Q: The target is the tRNA threonylcarbamoyladenosine biosynthesis protein TsaE from Bacillaceae, and the binder is a 65-residue minibinder. What are the two sequences?

A: Target sequence: MNKHQIKTETVEETTAMGEKLAALLQAGDVITLEGDLGAGKTTFTKGLAKGLGVERTVSSPTFTIIKEYMGRSLPFYHIDAYRLENSEEDIGLEEYIHGSGVTVIEWAQFIEEFLPIERLNIKINYIGEHQRELVFTSTSEHFELVINELLS
Starting binder sequence: RAREFLREHFELDDAFVDEDGNEYDVFLLKSGVWIVFIEDEDGDITIQLVPKDSEEMRRILELAQ

This is the structural model for those sequences.
């Protein structure tokens, strides 16, 4: 497992990082996003969706678990597992996570049993008012190539 | 497929279309939590878990006319 990191100085740079990543993804890719509230997960996700060609505004309403968007060539699945912490209901998460779209998962620790081993984990840390540290980890050869290209 | 999965695994409580053309399926679980499936005119899908007796669920059910 290799660990890579980069710093962003502005909201625009954080958004651009998501957009750049989108160009490197392929069908079935799963990404987890971790960070404190307001750390930049939504900012990054908006960039990612834009890079995939999603034309509408990405949002995370309070009760939404899953949103599907149609990108230019790949579906984009946004999962927020916060409300699933103690849920026993099978609402069909496997169809998204093991499907042919690009999946971004927030609060993934609440659905760890569904997560593939081969995934890209991204943690967004505060450094300053608009400054962030993005930490990328994966055990997959595919994602190692993605990370290296993204950060080059 | 998400619509078919939910209809196969849960009992459909209501299905309707709002004034903007959004298609809703709502499922009331034994726990009292609602599963709300929404498909817009572009085919984008939203799935929500909405608490029993919440303001949000009351608003959603009012869209059913």
The structures and binding outcomes discussed here are all computed from predicted interfaces; none has been measured.

Q: The first variant is I47->Y, in the binder's fourth strand. What does I47 do, and what happens when it becomes tyrosine?

A: I47 pairs backbone to backbone with the target's I65 and I66, and its side chain rests on I66. The change is predicted to be highly damaging, so I47 stays. The model gives no dependable placement for Y47, so its contacts can't be read. Tyrosine's much larger ring is probably a poor fit where isoleucine sits.

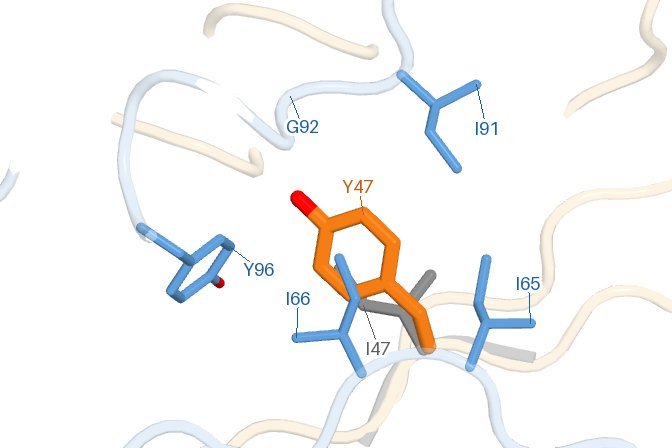
Close-up of I47->Y, with the old side chain in gray, the new one in orange and the target's I65, I66, I91, G92 and Y96 in blue. The close-ups each come from a single predicted structure, whose polar contacts are dashed; the description keeps to bonds found in a majority of the models.

Q: Next is F5->Y, in the binder's first helix. What does the added hydroxyl do?

A: F5 lies against the target's D90, I91 and G92. Swapping it for tyrosine is predicted to be tolerated, with binding about the same, so the working design keeps F5. Y5 holds all three contacts and adds a hydrogen bond to D90. Elsewhere, the binder's T46 gains a hydrogen bond to K67 and its I47 reaches I65. The contacts don't explain why these additions bring no predicted gain.

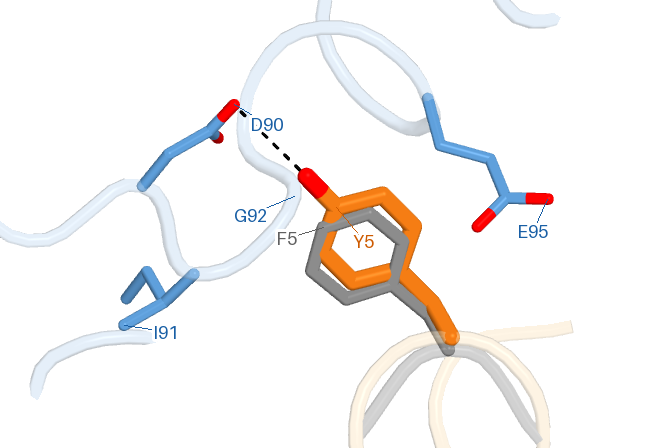
Close-up of F5->Y beside the target's D90, I91, G92 and E95.

Q: F10->H changes the loop just after that helix. What does F10 touch, and how does histidine compare?

A: F10 packs against the target's E89, a charged residue that offers a greasy ring little. The histidine variant is a better predicted binder and becomes the working design. H10's side chain forms a hydrogen bond to the backbone of the target's D90. The binder's L6 and I35 now touch I91, and S31 hydrogen-bonds to E89. A polar ring probably suits this acidic stretch better than phenylalanine does.

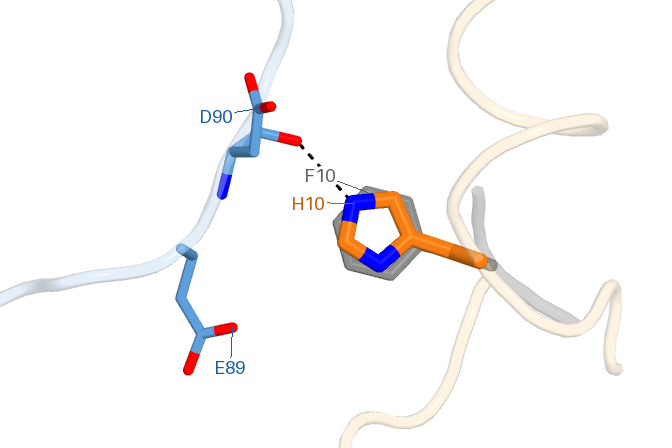
Close-up of F10->H, with the target's E89 and D90 drawn.

Q: With H10 in place, L6->V trims a side chain in the first helix. Does the smaller residue do the same job?

A: L6 packs on the target's I91. The change is predicted to impair binding, so L6 remains. V6 still touches I91, and the backbones of K30 and S31 gain hydrogen bonds to E89, but H10 loses its bond to D90's backbone. Valine is smaller and probably covers I91 less fully.

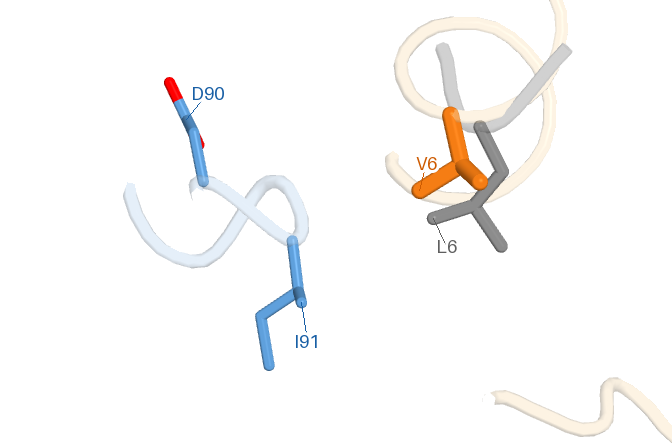
Close-up of L6->V next to the target's D90 and I91.

Q: D44->E lengthens an acidic side chain in the fourth strand. What is the acid doing there?

A: D44 makes a salt bridge with the target's R56. Predicted binding hardly moves, and D44 is retained. E44 keeps the salt bridge, also touches Y69 and M70, and hydrogen-bonds to M70's backbone. The likely reason for the near-tie is that the negative charge facing R56 is there either way; the extra contacts earn no visible benefit.

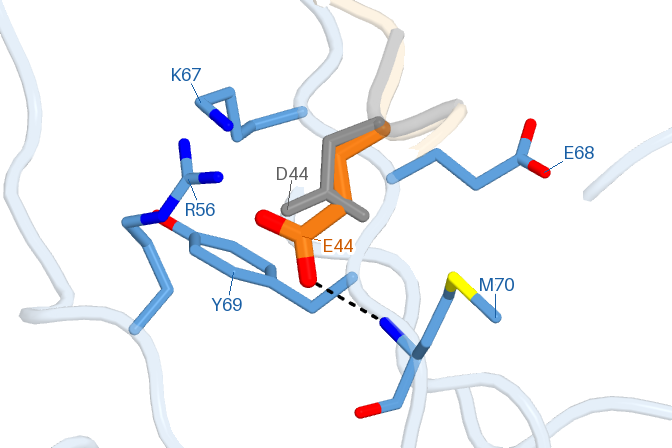
Close-up of D44->E, with the target's R56, K67, E68, Y69 and M70 drawn.

Q: F5->Y comes up again, this time in the working design that carries H10. Is the result the same?

A: F5 still packs on the target's D90, I91 and G92. In this setting the change is predicted to strengthen binding, and Y5 joins H10 in the working design. Y5 hydrogen-bonds to D90 and packs on D90, G92 and E95, giving up I91, while H10 now packs on D90 as well. Perhaps two polar rings share D90 better than a tyrosine next to F10 could, but that is an inference.

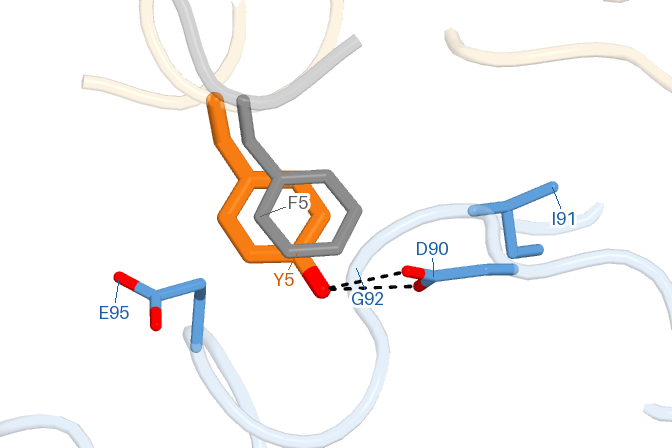
Close-up of F5->Y in the H10 background, with the target's D90, I91, G92 and E95 drawn.

Q: The next variant joins two changes, I47->L + E56->F, one in the fourth strand and one in the second helix. What do the old residues touch?

A: I47 keeps its backbone pairing with I65 and I66 and packs on I66 and Y96; E56 packs on the target's F63. Together the changes make a poorer predicted binder, and neither is kept. L47 holds the backbone pairing but trades Y96 for I91, and F56 still packs on F63. The lost Y96 contact may matter, but the pair can't show which change does the harm.

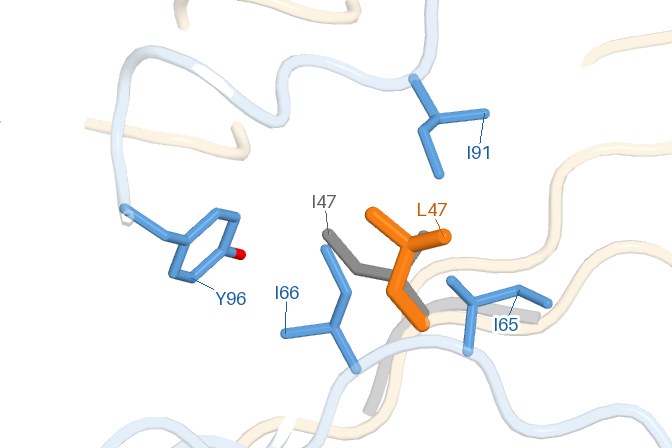
Close-up of I47->L, with the target's I65, I66, I91 and Y96 drawn.

Q: L49->V shortens another side chain in the fourth strand. How much does L49 reach?

A: L49 pairs with F63 through the backbone, and its side chain touches the target's I65, E89 and I91. The valine variant is predicted to weaken binding, so L49 stays. V49 keeps the backbone pairing and I65 but no longer reaches E89 or I91. The smaller side chain probably leaves part of that surface uncovered.

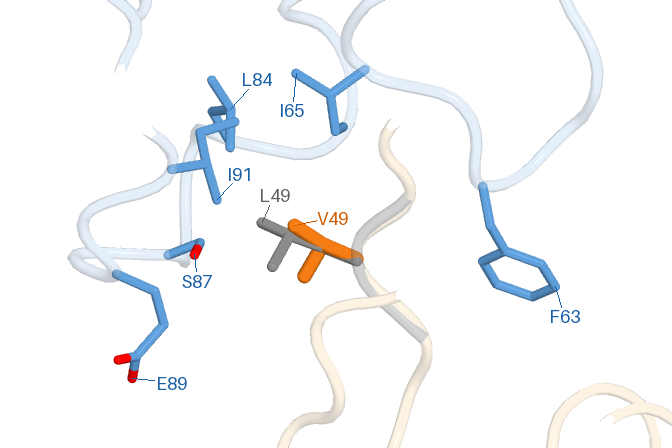
Close-up of L49->V among the target's F63, I65, L84, S87, E89 and I91.

Q: A2->I goes the other way, enlarging a small residue near the start of the first helix. What is within reach?

A: A2 touches the target's Y96. The larger side chain is predicted to be tolerated, with no real change in binding, and A2 is kept. I2 spreads over G92, E95 and Y96, while I47 loses its contact with Y96. The gain at one position may simply offset the loss at the other.

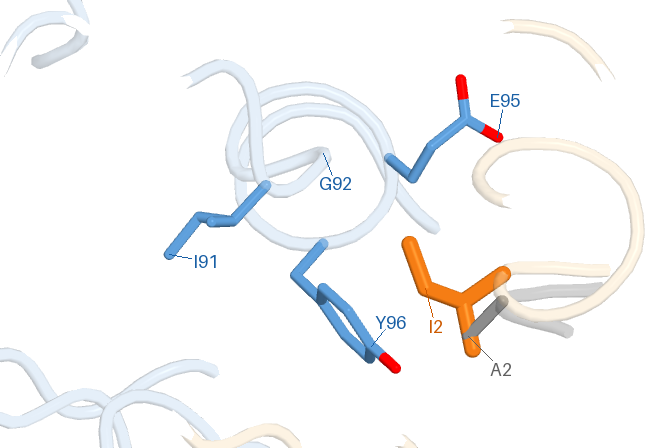
Close-up of A2->I, with the target's I91, G92, E95 and Y96 drawn.

Q: L6->D puts a negative charge where L6 meets I91. What follows?

A: Binding is predicted to be severely impaired, and L6 stays. D6 makes only marginal contact with the target's D90 and I91, although I47 gains a touch on I65. A short, charged side chain can't replace leucine's greasy contact with I91, and its charge probably sits badly near D90, which is also acidic.

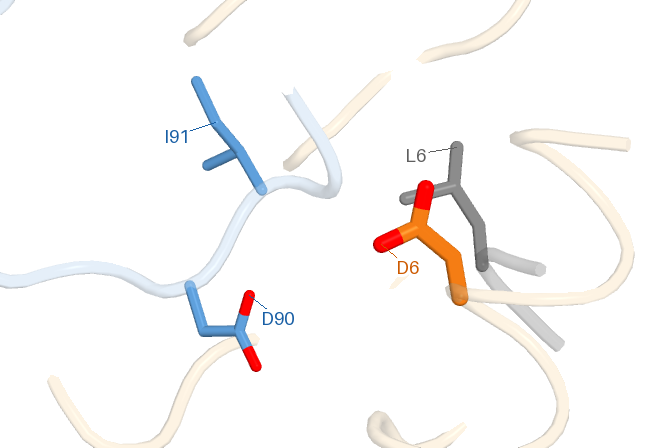
Close-up of L6->D facing the target's D90 and I91.

Q: H9->R + D44->V changes the first helix and the fourth strand together. What is being replaced?

A: H9 has only a glancing contact with the target's D90, while D44 packs on R56 and Y69 and forms a salt bridge with R56. The pair is predicted to be advantageous, and both changes enter the working design. R9 forms a salt bridge with D90. V44 still packs on R56 and Y69 but gives up its salt bridge; the binder's D40 and D42 remain paired with R56. The new charge pair at D90 is a plausible source of the gain, though the two changes aren't tested apart.

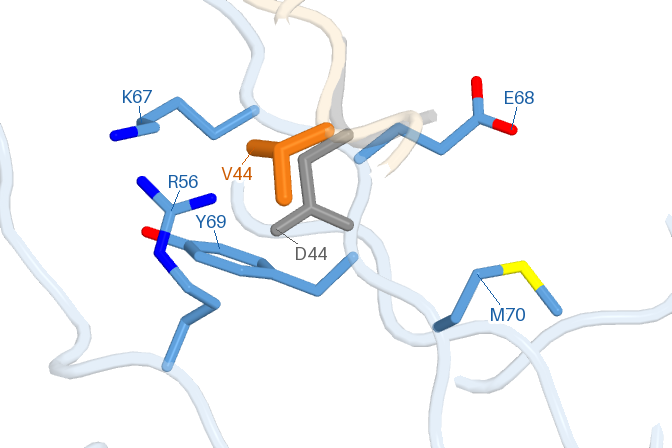
Close-up of D44->V, with the target's R56, K67, E68, Y69 and M70 drawn.

Q: E56->Y returns to the second helix on its own. Does an aromatic residue help against F63?

A: E56 packs on the target's F63, and so does Y56. The two are predicted to bind about equally well, so E56 is retained. An aromatic ring could in principle suit F63, but here the same single contact is made either way.

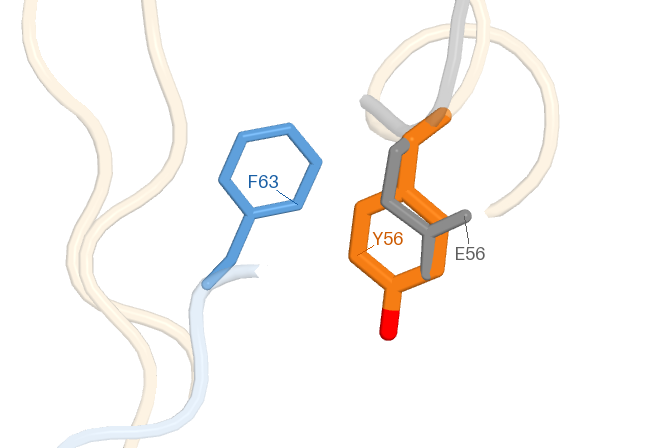
Close-up of E56->Y beside the target's F63.

Q: W34->Y alters a large residue in the third strand. Is it part of the interface?

A: W34 has no steady contact with the target. The change is predicted to be neutral, and W34 stays. Y34 has no steady contact either, which probably explains why binding is indifferent to it.

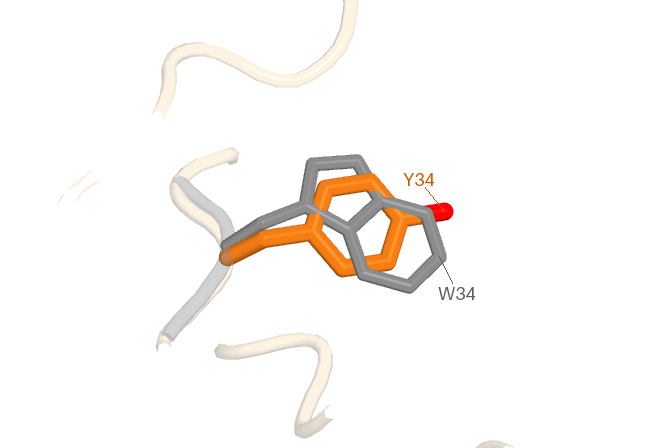
Close-up of W34->Y, where no target residue is close enough to be drawn.

Q: L29->M + V44->T affects the second and fourth strands. What do L29 and V44 hold?

A: L29 packs on the target's E89, and V44 on R56 and Y69. The double change is predicted to impair binding, so both residues stay. M29 and T44 keep those same contacts and A2 regains Y96, but the binder's V50 loses F63. Threonine is more polar than valine, which may cost something against Y69, but the contacts don't settle which change is responsible.

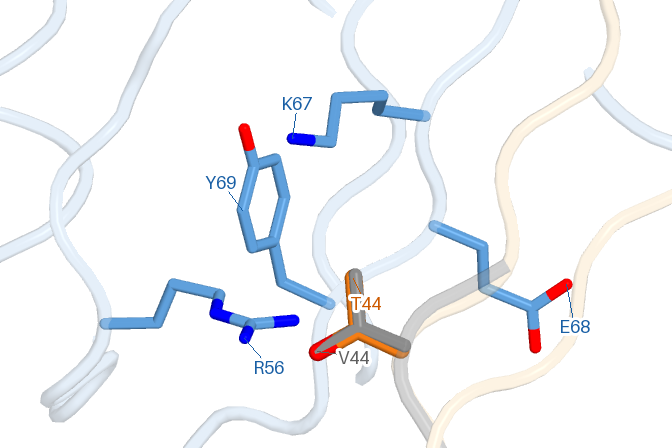
Close-up of V44->T, with the target's R56, K67, E68 and Y69 drawn.

Q: I45->L + Q48->L makes two changes in the fourth strand. Which contacts are at stake?

A: I45 pairs with the target's E68 through the backbone and packs on it; Q48 packs on F63 and T64 and hydrogen-bonds to T64. The variant is a far poorer predicted binder, and neither change is carried forward. L45 keeps its contacts, and L48 still packs on F63 and T64 but can't make the side-chain hydrogen bond. L49 also loses I91. The missing bond to T64 is a likely contributor, though the pair doesn't isolate it.

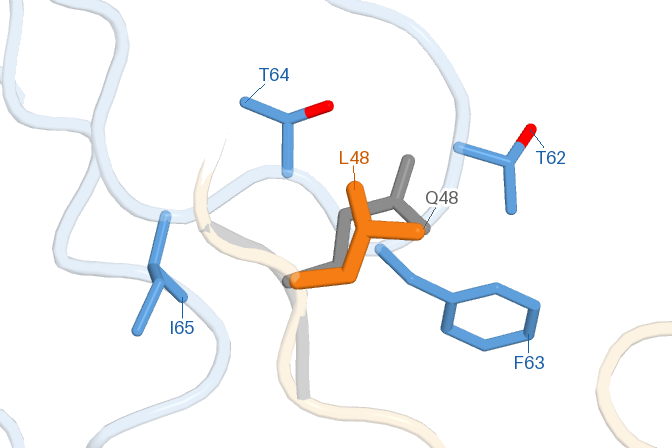
Close-up of Q48->L among the target's T62, F63, T64 and I65.

Q: R1->V + T46->I removes a charge at the binder's first residue and a hydroxyl in its fourth strand. How does that balance?

A: R1 forms a salt bridge with the target's E95, and T46 packs on T64 and K67. The pair is predicted to be tolerated, with binding about level, and the working design keeps R1 and T46. V1 packs on E95 and Y96 and its backbone bonds to E68; I46 packs on V58, P61 and T64. In exchange, H10 loses its contacts with D90, and L6 loses I91. New greasy contacts may offset the lost polar ones.

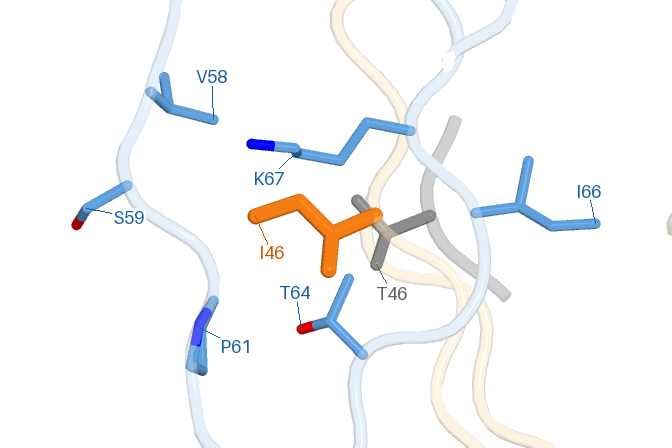
Close-up of T46->I, with the target's V58, S59, P61, T64, I66 and K67 drawn.

Q: L6->K places a positive charge near D90. Does the opposite charge make up for losing leucine?

A: L6 packs on the target's I91. Lysine is predicted to be very damaging there, so L6 stays. K6's side chain hydrogen-bonds to D90's backbone but no longer packs on I91, and H10 loses its own contacts with D90. The new polar bond probably can't repay the lost nonpolar contact.

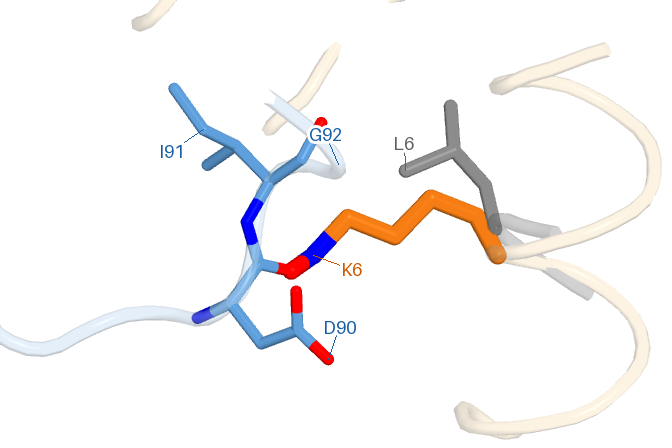
Close-up of L6->K, with the target's D90, I91 and G92 drawn.

Q: Which design is best overall, and how does it compare with the start?

A: It is the working design with F5->Y, H9->R, F10->H and D44->V, predicted to bind far better than the starting design.
Final binder sequence: RAREYLRERHELDDAFVDEDGNEYDVFLLKSGVWIVFIEDEDGVITIQLVPKDSEEMRRILELAQ

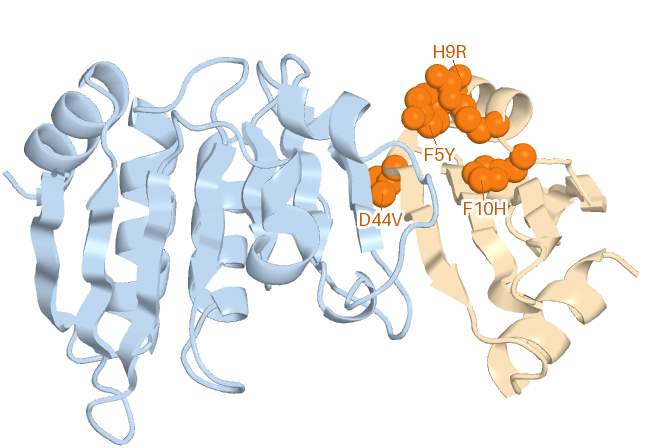
The whole final complex, with the target in pale blue, the binder in pale orange and the side chains that differ from the start as orange spheres.

Q: What does this target want from a binder?

A: The predictions favor a nonpolar core flanked by matched polar groups. At position 6, leucine suits the target's I91: valine is worse, and aspartate and lysine are much worse. L49 also needs its full length to reach I91 and E89. At position 47, isoleucine is favored over bulky tyrosine; leucine did poorly too, but only alongside another change.

Around the target's acidic D90, polar or positive side chains look best: H10, then Y5 once H10 is present, and probably R9, though it arrived together with V44. Near R56, D40 and D42 supply negative charge. Position 44 accepts aspartate or glutamate, and valine belongs to a successful pair, so its own share is unknown. Q48 is worth keeping for its hydrogen bond to T64, with the caution that its loss was tested only alongside I45->L.

Positions 2, 34 and 56 each tolerate the single changes tried in the working design, so they offer less leverage. The main things to avoid are charge against I91, shortened side chains at 6 and 49, and a large ring at 47.